# Editing a nanobody against an actinomycete (2Fe-2S)-binding protein

The starting design was a 119-residue nanobody that sat against a (2Fe-2S)-binding protein from Actinomycetes, using all three CDR loops and some framework. All structures and outcomes here were computed, and none was measured.

Target sequence: MTAEAIRVARTDATGNTVLEVEIYGSTHVLDWPPGKKLLDVLLDAGIDAPYVCRESACATCICSVKSGQTRMLMNESLIDSEVADGFTLACQTLPESDRVQIFFDG

Starting nanobody: EVQLVESGGGLVQPGGSLRLSCAASGRTDYIHSMGWFRQAPGQEREFVALIVLSNGKTDYSDSAKGRFTISRDNAKNTVYLQMNSLKPEDTGVYFCAAIVLRGNVRWYWGQGTQVTVSS

The predicted pose of the binder on its target:
């Protein structure tokens, strides 16, 4: 599957991404609508995820993508190897697969 | 593991200055960023300043902007917080934090150093 074909398959999915988030010792399962940033999903659900700038320039919203696919709208904080290792900025992160598992520390 | 040791806290008068230091030791090769948070009694720990070690970019809380400066010495894995024009509202325990990106994201914290701004 090419990267373009993978994105098309996710676009054909019928509904929201299933988001599993582990944070502060708890696990939450939430609906993640297409086009909604990860941080906004968490905050709207009442989960006190860490953030400061919302503009990709800092590091407080960094989380780990444990499974699934994501992309960032902007990234001024993480280097390419960190992104390849599964780290992402929650304030800029959009879902690209049917299920995504996320881990926060803090 | 990363160990963080803060120093430089103390008692100062309003309008005074302090410089905090935080030295990181241990497994420091995956530290992405370092910064400062503070906590006054009965309040939640709040963000003060952060620096991304790869590119030197900084970020500050609204209350810190224009008065505090975070800087670094990459050769020593040390960050500094220069605090000028201190106010009684700045009183609290200042904690150094390091965000480490190895396997999972991990936050490491120092023991804290007391800053008291009082007449």
């Amino acid at each position: 599957m090419t990267a373009e074909a993978i994105r098309v398959a996710r676009t054909d999915a019928t509904g929201n991404t299933v988001l599993e988030v582990e944070i502060y010792g708890s696990t939450h399962v939430l609906d993640w609508p297409p086009g909604k940033k990860l941080l906004d999903v968490l905050l709207d659900a009442g989960i006190d995820a860490p953030y400061v700038c919302r503009e990709s320039a800092c590091a407080t919203c960094i989380c780990s993508v444990k499974s699934g696919q994501t992309r960032m709208l902007m990234n001024e904080s993480l280097i390419d190897s960190e992104v390849a290792d599964g780290f992402t900025l929650a304030c800029q992160t959009l879902p690209e697969s049917d299920r995504v598992q996320i881990f926060f520390d803090g | 593991e990363v160990q963080l040791v803060e120093s430089g806290g103390g008692l100062v008068q309003p309008g005074g200055s302090l410089r905090l230091s935080c030295a990181a030791s241990g497994r420091t090769d995956y530290i992405h960023s370092m910064g400062w948070f503070r906590q006054a009694p009965g309040q939640e720990r709040e963000f003060v300043a952060l620096i991304v070690l790869s590119n030197g970019k900084t970020d500050y809380s609204d209350s810190a902007k224009g008065r505090f400066t975070i800087s670094r010495d990459n050769a020593k894995n040390t960050v500094y917080l220069q605090m000028n024009s201190l106010k009684p509202e700045d009183t609290g325990v200042y904690f150094c934090a390091a965000i480490v990106l190895r396997g999972n994201v991990r936050w490491y914290w120092g023991q804290g150093t007391q800053v008291t701004v009082s007449s």

Numbering runs sequentially along each chain, not by an antibody scheme. Residues are the nanobody's unless assigned to the target.

In CDR3, Leu101 and Val105 covered a hydrophobic patch around target Ile62 and Phe87, while Trp107 lay against target Thr60, Asp105 and Gly106. His32 in CDR1 hydrogen-bonded to target Ser77, and Lys57 in CDR2 formed a salt bridge with target Glu76.

## Step 1: His32→Arg, Asp59→Arg and Trp107→Asn

These edits appeared beneficial to predicted binding and gave the current lead. Arg32 kept histidine's bond to the target Ser77 backbone and added a salt bridge to target Glu82. In CDR2, Arg59 reached the target Glu76 backbone, while Asn107 traded tryptophan's broad contact for a bond to the target Thr60 backbone. The pose shifted and Lys57 lost its salt bridge. Added positive charge plausibly suited this acidic surface, but no edit can take sole credit.

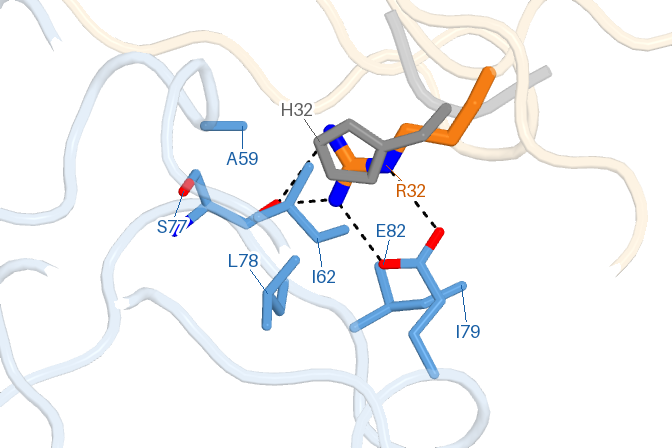
His32→Arg near target Ser77 and Glu82, with the old side chain gray, the new one orange and target residues blue. The close-ups each come from a single predicted structure, whose polar contacts are dashed; the text follows the consensus of the predictions, so the two can differ.

## Step 2: Leu50→Phe and Val105→His

After these edits, predicted affinity was much lower. Phe50 in CDR2 spread from target Cys58 onto Ala57 and Ser77, and His105 added hydrogen bonds around target Ile62. More contact did not help, perhaps because the larger rings fitted poorly.

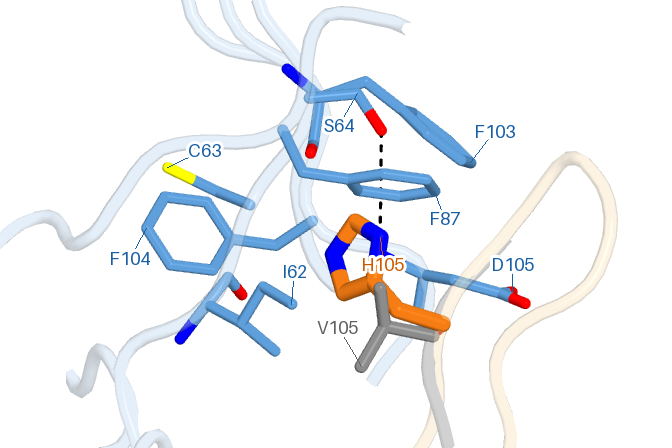
Val105→His near target Ile62, Ser64 and Phe87.

## Step 3: Lys57→Arg

Predicted affinity after Lys57→Arg was essentially unchanged, and the current lead stayed. Neither side chain held a steady contact with the target, so the swap probably had little to act on.

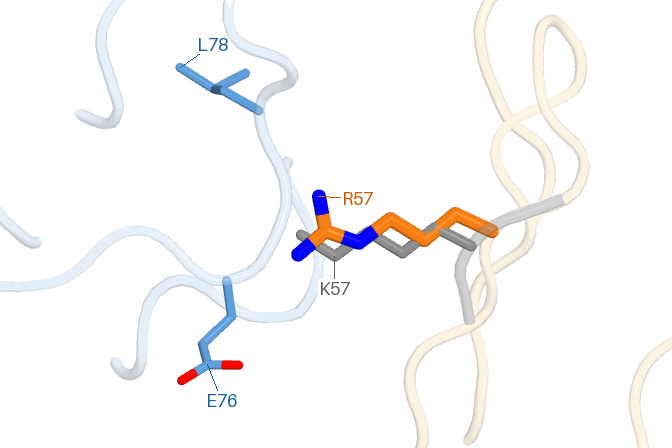
Lys57→Arg with target Glu76 and Leu78.

## Step 4: Arg32→His and Asn55→Glu

The computed effect of this pair was strongly unfavorable. His32 still bonded to the target Ser77 backbone, but a hydrogen bond replaced the salt bridge to target Glu82. Glu55 in CDR2 settled against target Ile79. Both edits made the nanobody less positive, a possible drawback on this surface.

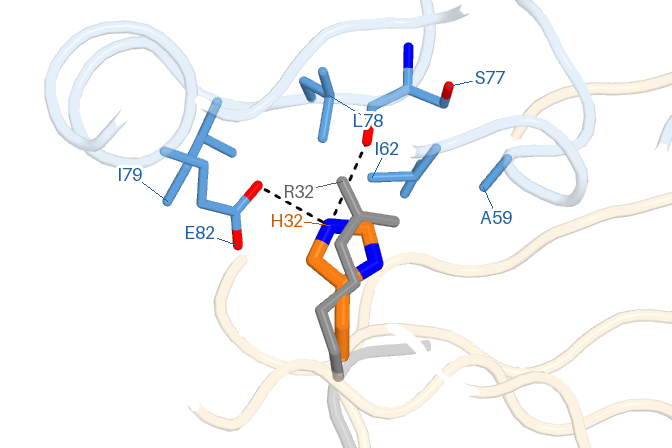
Arg32→His near target Ser77 and Glu82.

## Step 5: Val105→Leu and Asn107→Arg

These edits were expected to weaken the complex greatly. The variant could not be placed reliably, so its contacts are unknown. Valine had rested on target Ile62 and Phe87, and asparagine had bonded to the target Thr60 backbone. Either longer replacement may have crowded its site.

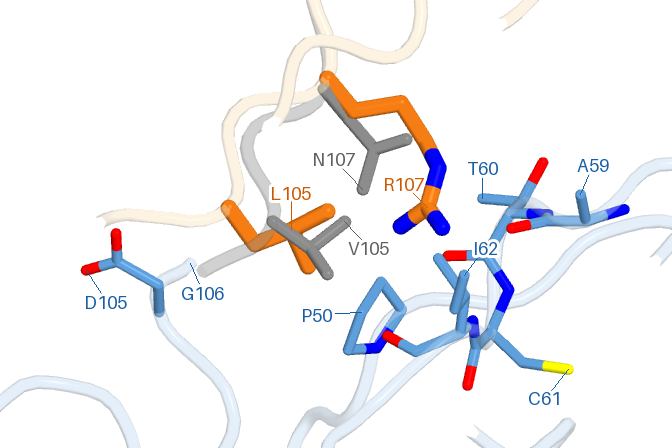
Val105→Leu and Asn107→Arg laid onto the earlier pose, near target Thr60 and Ile62.

## Step 6: Val105→Pro

This edit appeared to benefit modelled binding and was carried forward. Proline kept valine's contacts with target Ile62 and Phe87 and added target Cys63. Next door, Asn104 gained hydrogen bonds to target Ser64 and Lys66. Proline restricts the backbone, so it may have held CDR3 in a suitable shape.

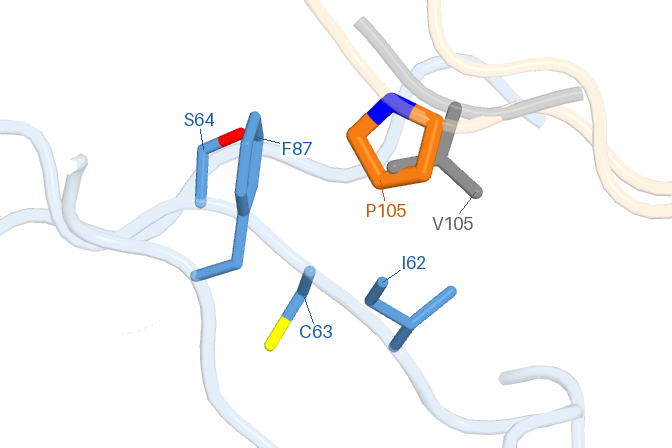
Val105→Pro near target Ile62, Cys63 and Phe87.

## Step 7: Arg32→Asp and Pro105→Leu

After this pair, predicted affinity was far lower, and no dependable pose emerged. Aspartate put a negative charge where arginine had paired with target Glu82, and leucine replaced the compact ring on the hydrophobic patch. Either could have been responsible.

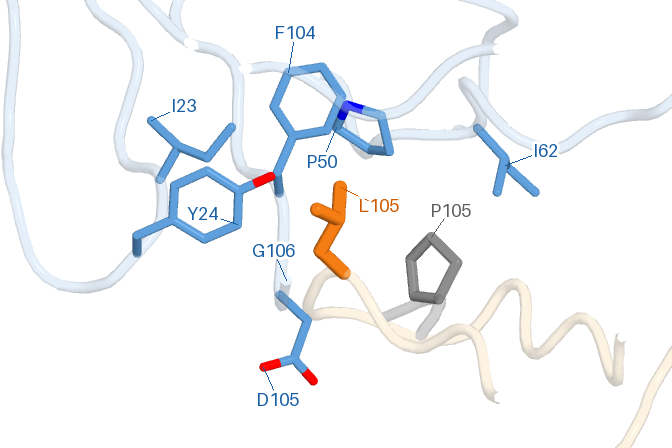
Pro105→Leu laid onto the earlier pose, near target Ile62, Phe104 and Asp105.

## Step 8: Arg32→Leu

Predicted affinity after Arg32→Leu was sharply reduced. Leucine still touched target Glu82 but could form neither the salt bridge nor the bond to the target Ser77 backbone. As a lone edit, it suggests that arginine's polar interactions mattered more than simply filling the space.

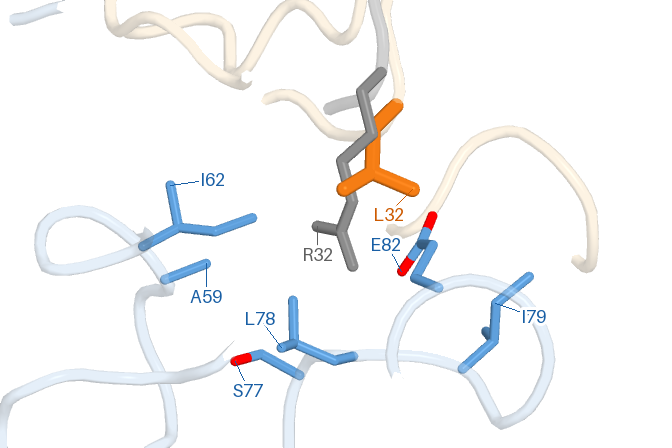
Arg32→Leu near target Ser77 and Glu82.

## Step 9: Val52→Ile and Leu101→Ile

The computed effect was favorable, and this variant became the current lead. Ile52 in CDR2 rested against target Ser77, which valine had only grazed. Ile101 kept leucine's contact with target Phe87 but left target Glu82. Asn107 gained a bond to the target Gly106 backbone. A closer fit is plausible, though the edits were not separated.

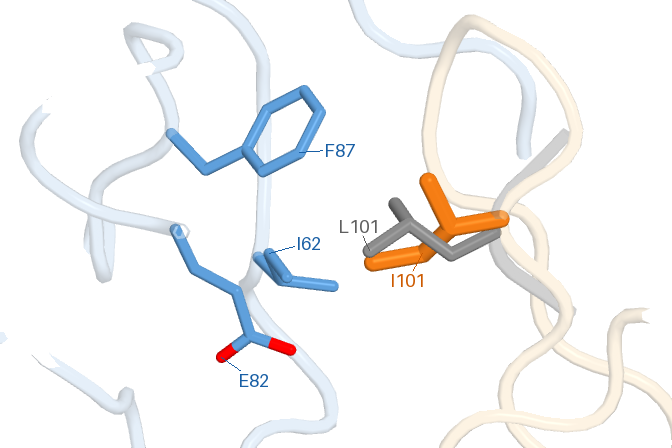
Leu101→Ile near target Ile62, Glu82 and Phe87.

## Step 10: Arg106→Asn and Asn107→His

This pair was expected to weaken the complex. Asn106 stayed beside target Asp105 but lacked arginine's salt bridge. His107 kept the bond to the target Thr60 backbone and lost those to target Gly106. Together they probably loosened the hold on the target's C-terminus.

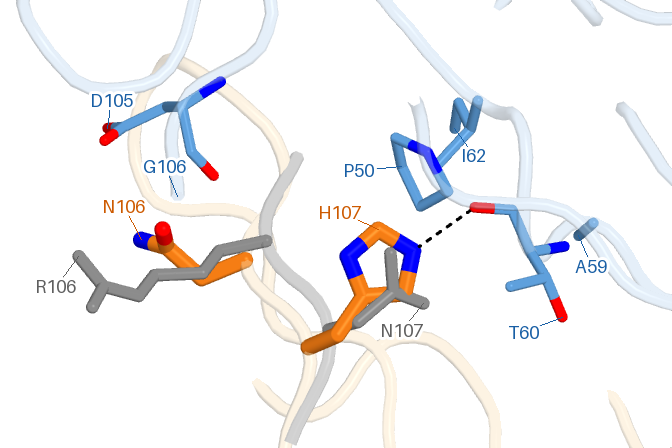
Arg106→Asn and Asn107→His near target Thr60, Asp105 and Gly106.

## Step 11: Ile101→Leu, Pro105→Val and Asn107→Trp

These reversions appeared highly detrimental to predicted binding. Leu101 and Val105 still covered the hydrophobic patch, but Trp107 lay against target Ala59 and Thr60 without asparagine's bonds to target Gly106. Asn104 also lost its bonds to target Ser64 and Lys66, consistent with proline having organized the loop.

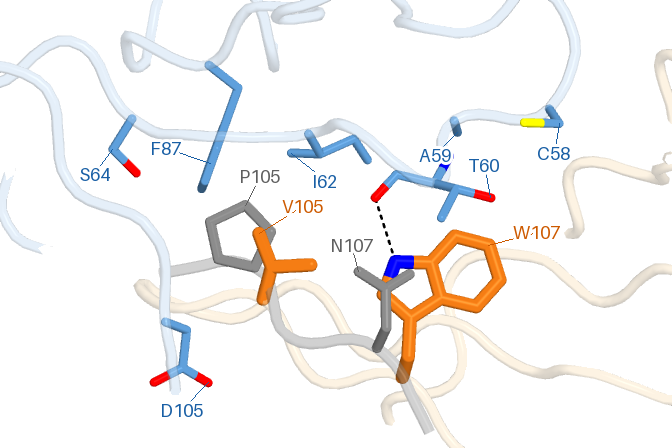
Pro105→Val and Asn107→Trp near target Thr60, Ile62 and Phe87.

## Step 12: Arg32→Tyr and Asn104→Arg

After these edits, modelled affinity was lower. Tyr32 spread across target Ile62, Leu78 and Ile79 and made backbone hydrogen bonds, but had no salt bridge to target Glu82. Arg104 gave up asparagine's bonds to target Ser64 and Lys66 and hardly reached the target. The added surface contact apparently did not repay these losses.

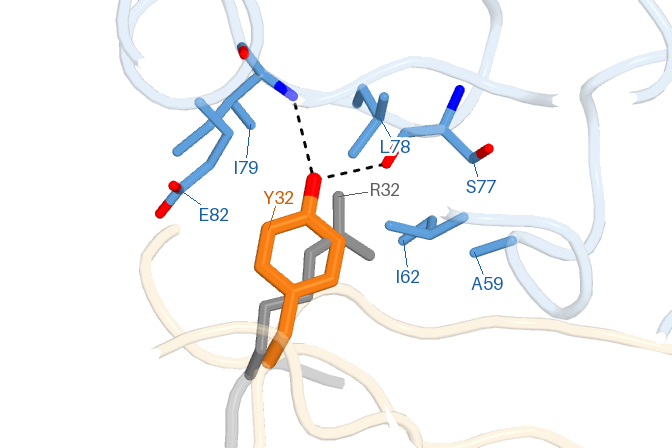
Arg32→Tyr near target Ile62, Ile79 and Glu82.

## Step 13: Arg59→Leu

Predicted affinity after Arg59→Leu was greatly reduced, and the pose was too uncertain to interpret. Arginine had lain along target Glu76 and bonded to its backbone. Leucine may have been a poor fit beside that acidic loop.

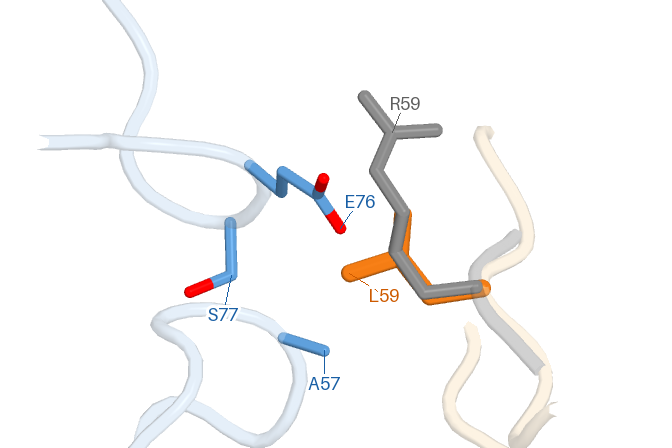
Arg59→Leu laid onto the earlier pose, near target Ala57, Glu76 and Ser77.

## Step 14: Leu50→Val and Arg59→Pro

The computed effect was about neutral, and the current lead stayed. Val50 kept the contact with target Cys58, while Pro59 only brushed the target. Lys57 picked up a bond to the target Glu76 backbone, possibly standing in for arginine. Arg59 was therefore replaceable in this combination.

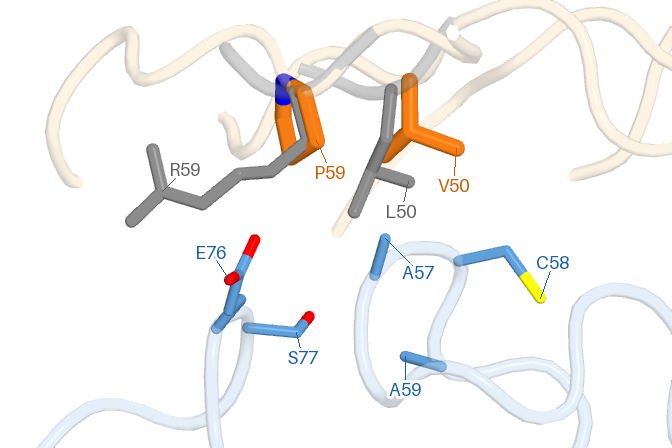
Leu50→Val and Arg59→Pro near target Cys58 and Glu76.

## Step 15: Leu50→Met, Arg59→Glu and Pro105→Arg

These edits were expected to weaken the complex severely, and no reliable pose was found. Methionine replaced the leucine touching target Cys58. Glu59 could have been repelled by target Glu76, and Arg105 brought a long, charged side chain to the hydrophobic patch. Their shares cannot be separated.

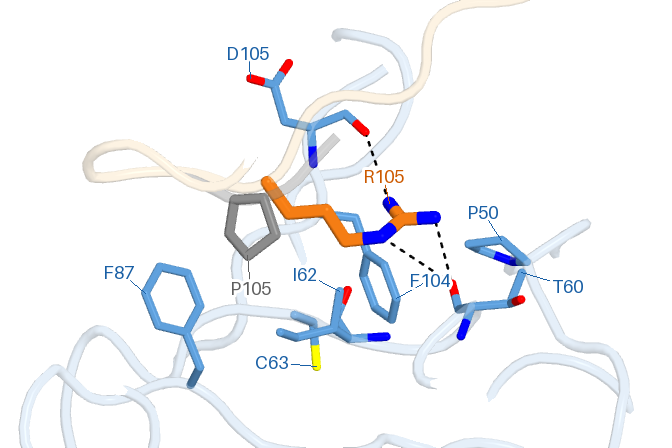
Pro105→Arg near target Ile62, Phe87 and Asp105.

## Step 16: Ile101→Pro

This edit appeared detrimental to predicted binding. Proline kept the contact with target Phe87 and added target Ile62, but Ile99 lost its contacts with target Ala59 and Ile62. A backbone constraint here may have displaced neighboring parts of CDR3.

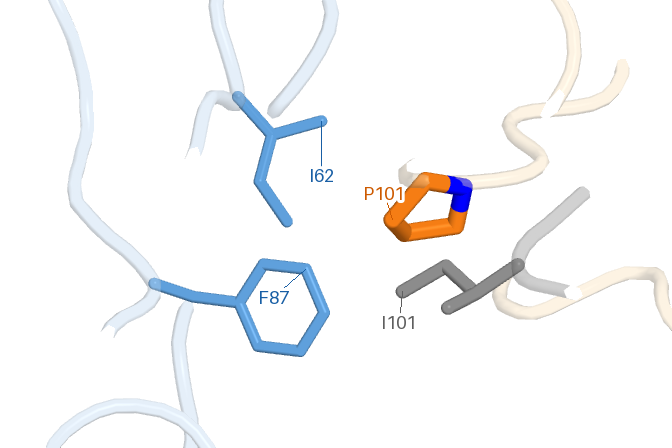
Ile101→Pro near target Ile62 and Phe87, with the old nanobody laid onto the new pose.

## Step 17: Arg59→Leu and Ile99→Val

After this pair, predicted affinity was much lower. Leu59 lost the bond to target Glu76, and the shorter Val99 exchanged target Ile62 for Thr60. The pose shifted, and framework Phe37 left target Cys58. Arg59→Leu had been costly alone, so valine's own effect remains unclear.

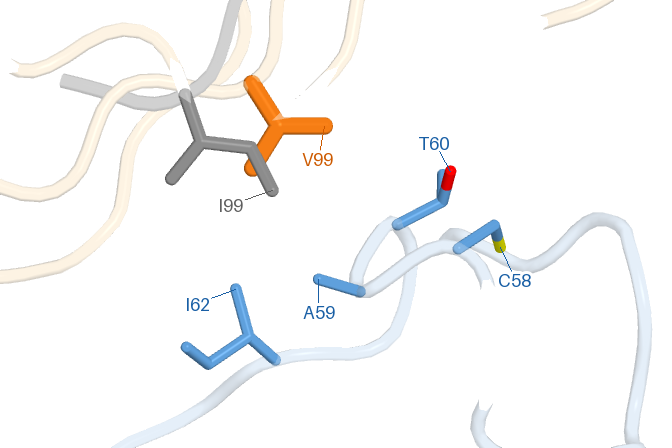
Ile99→Val near target Ala59, Thr60 and Ile62.

## The final design

The best design came from step 9 and carried His32→Arg, Val52→Ile, Asp59→Arg, Leu101→Ile, Val105→Pro and Trp107→Asn. Its interface was modelled confidently, and its predicted binding was far better than the starting design's.

Final nanobody: EVQLVESGGGLVQPGGSLRLSCAASGRTDYIRSMGWFRQAPGQEREFVALIILSNGKTRYSDSAKGRFTISRDNAKNTVYLQMNSLKPEDTGVYFCAAIVIRGNPRNYWGQGTQVTVSS

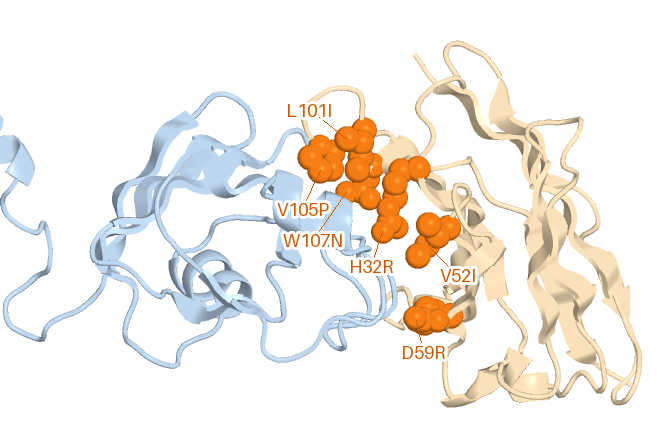
The final complex, with the target pale blue, the nanobody pale orange and side chains that differ from the start as orange spheres.

## What this target wants from a binder

The predictions favor a compact hydrophobic core. Ile99, Ile101 and Pro105 covered target Ala59, Ile62 and Phe87, while Phe37, Phe47 and Leu50 gathered around target Cys58, and Ile52 met target Ser77.

Around that core, they favor positive charge facing the target's acids, most clearly Arg32 at target Glu82. Arg106 at target Asp105 and Arg59 at target Glu76 fit this pattern, although proline served at 59 alongside Val50. Small polar side chains suited the remaining sites, with Asn104 bonding to target Ser64 and Lys66, and Asn107 to the backbone of target Thr60 and Gly106.

The predictions argue directly against leucine at 32 or 59 and proline at 101. They also disfavor acidic residues at 32 or 59 and larger side chains at 105 or 107, though these were only tried alongside other edits.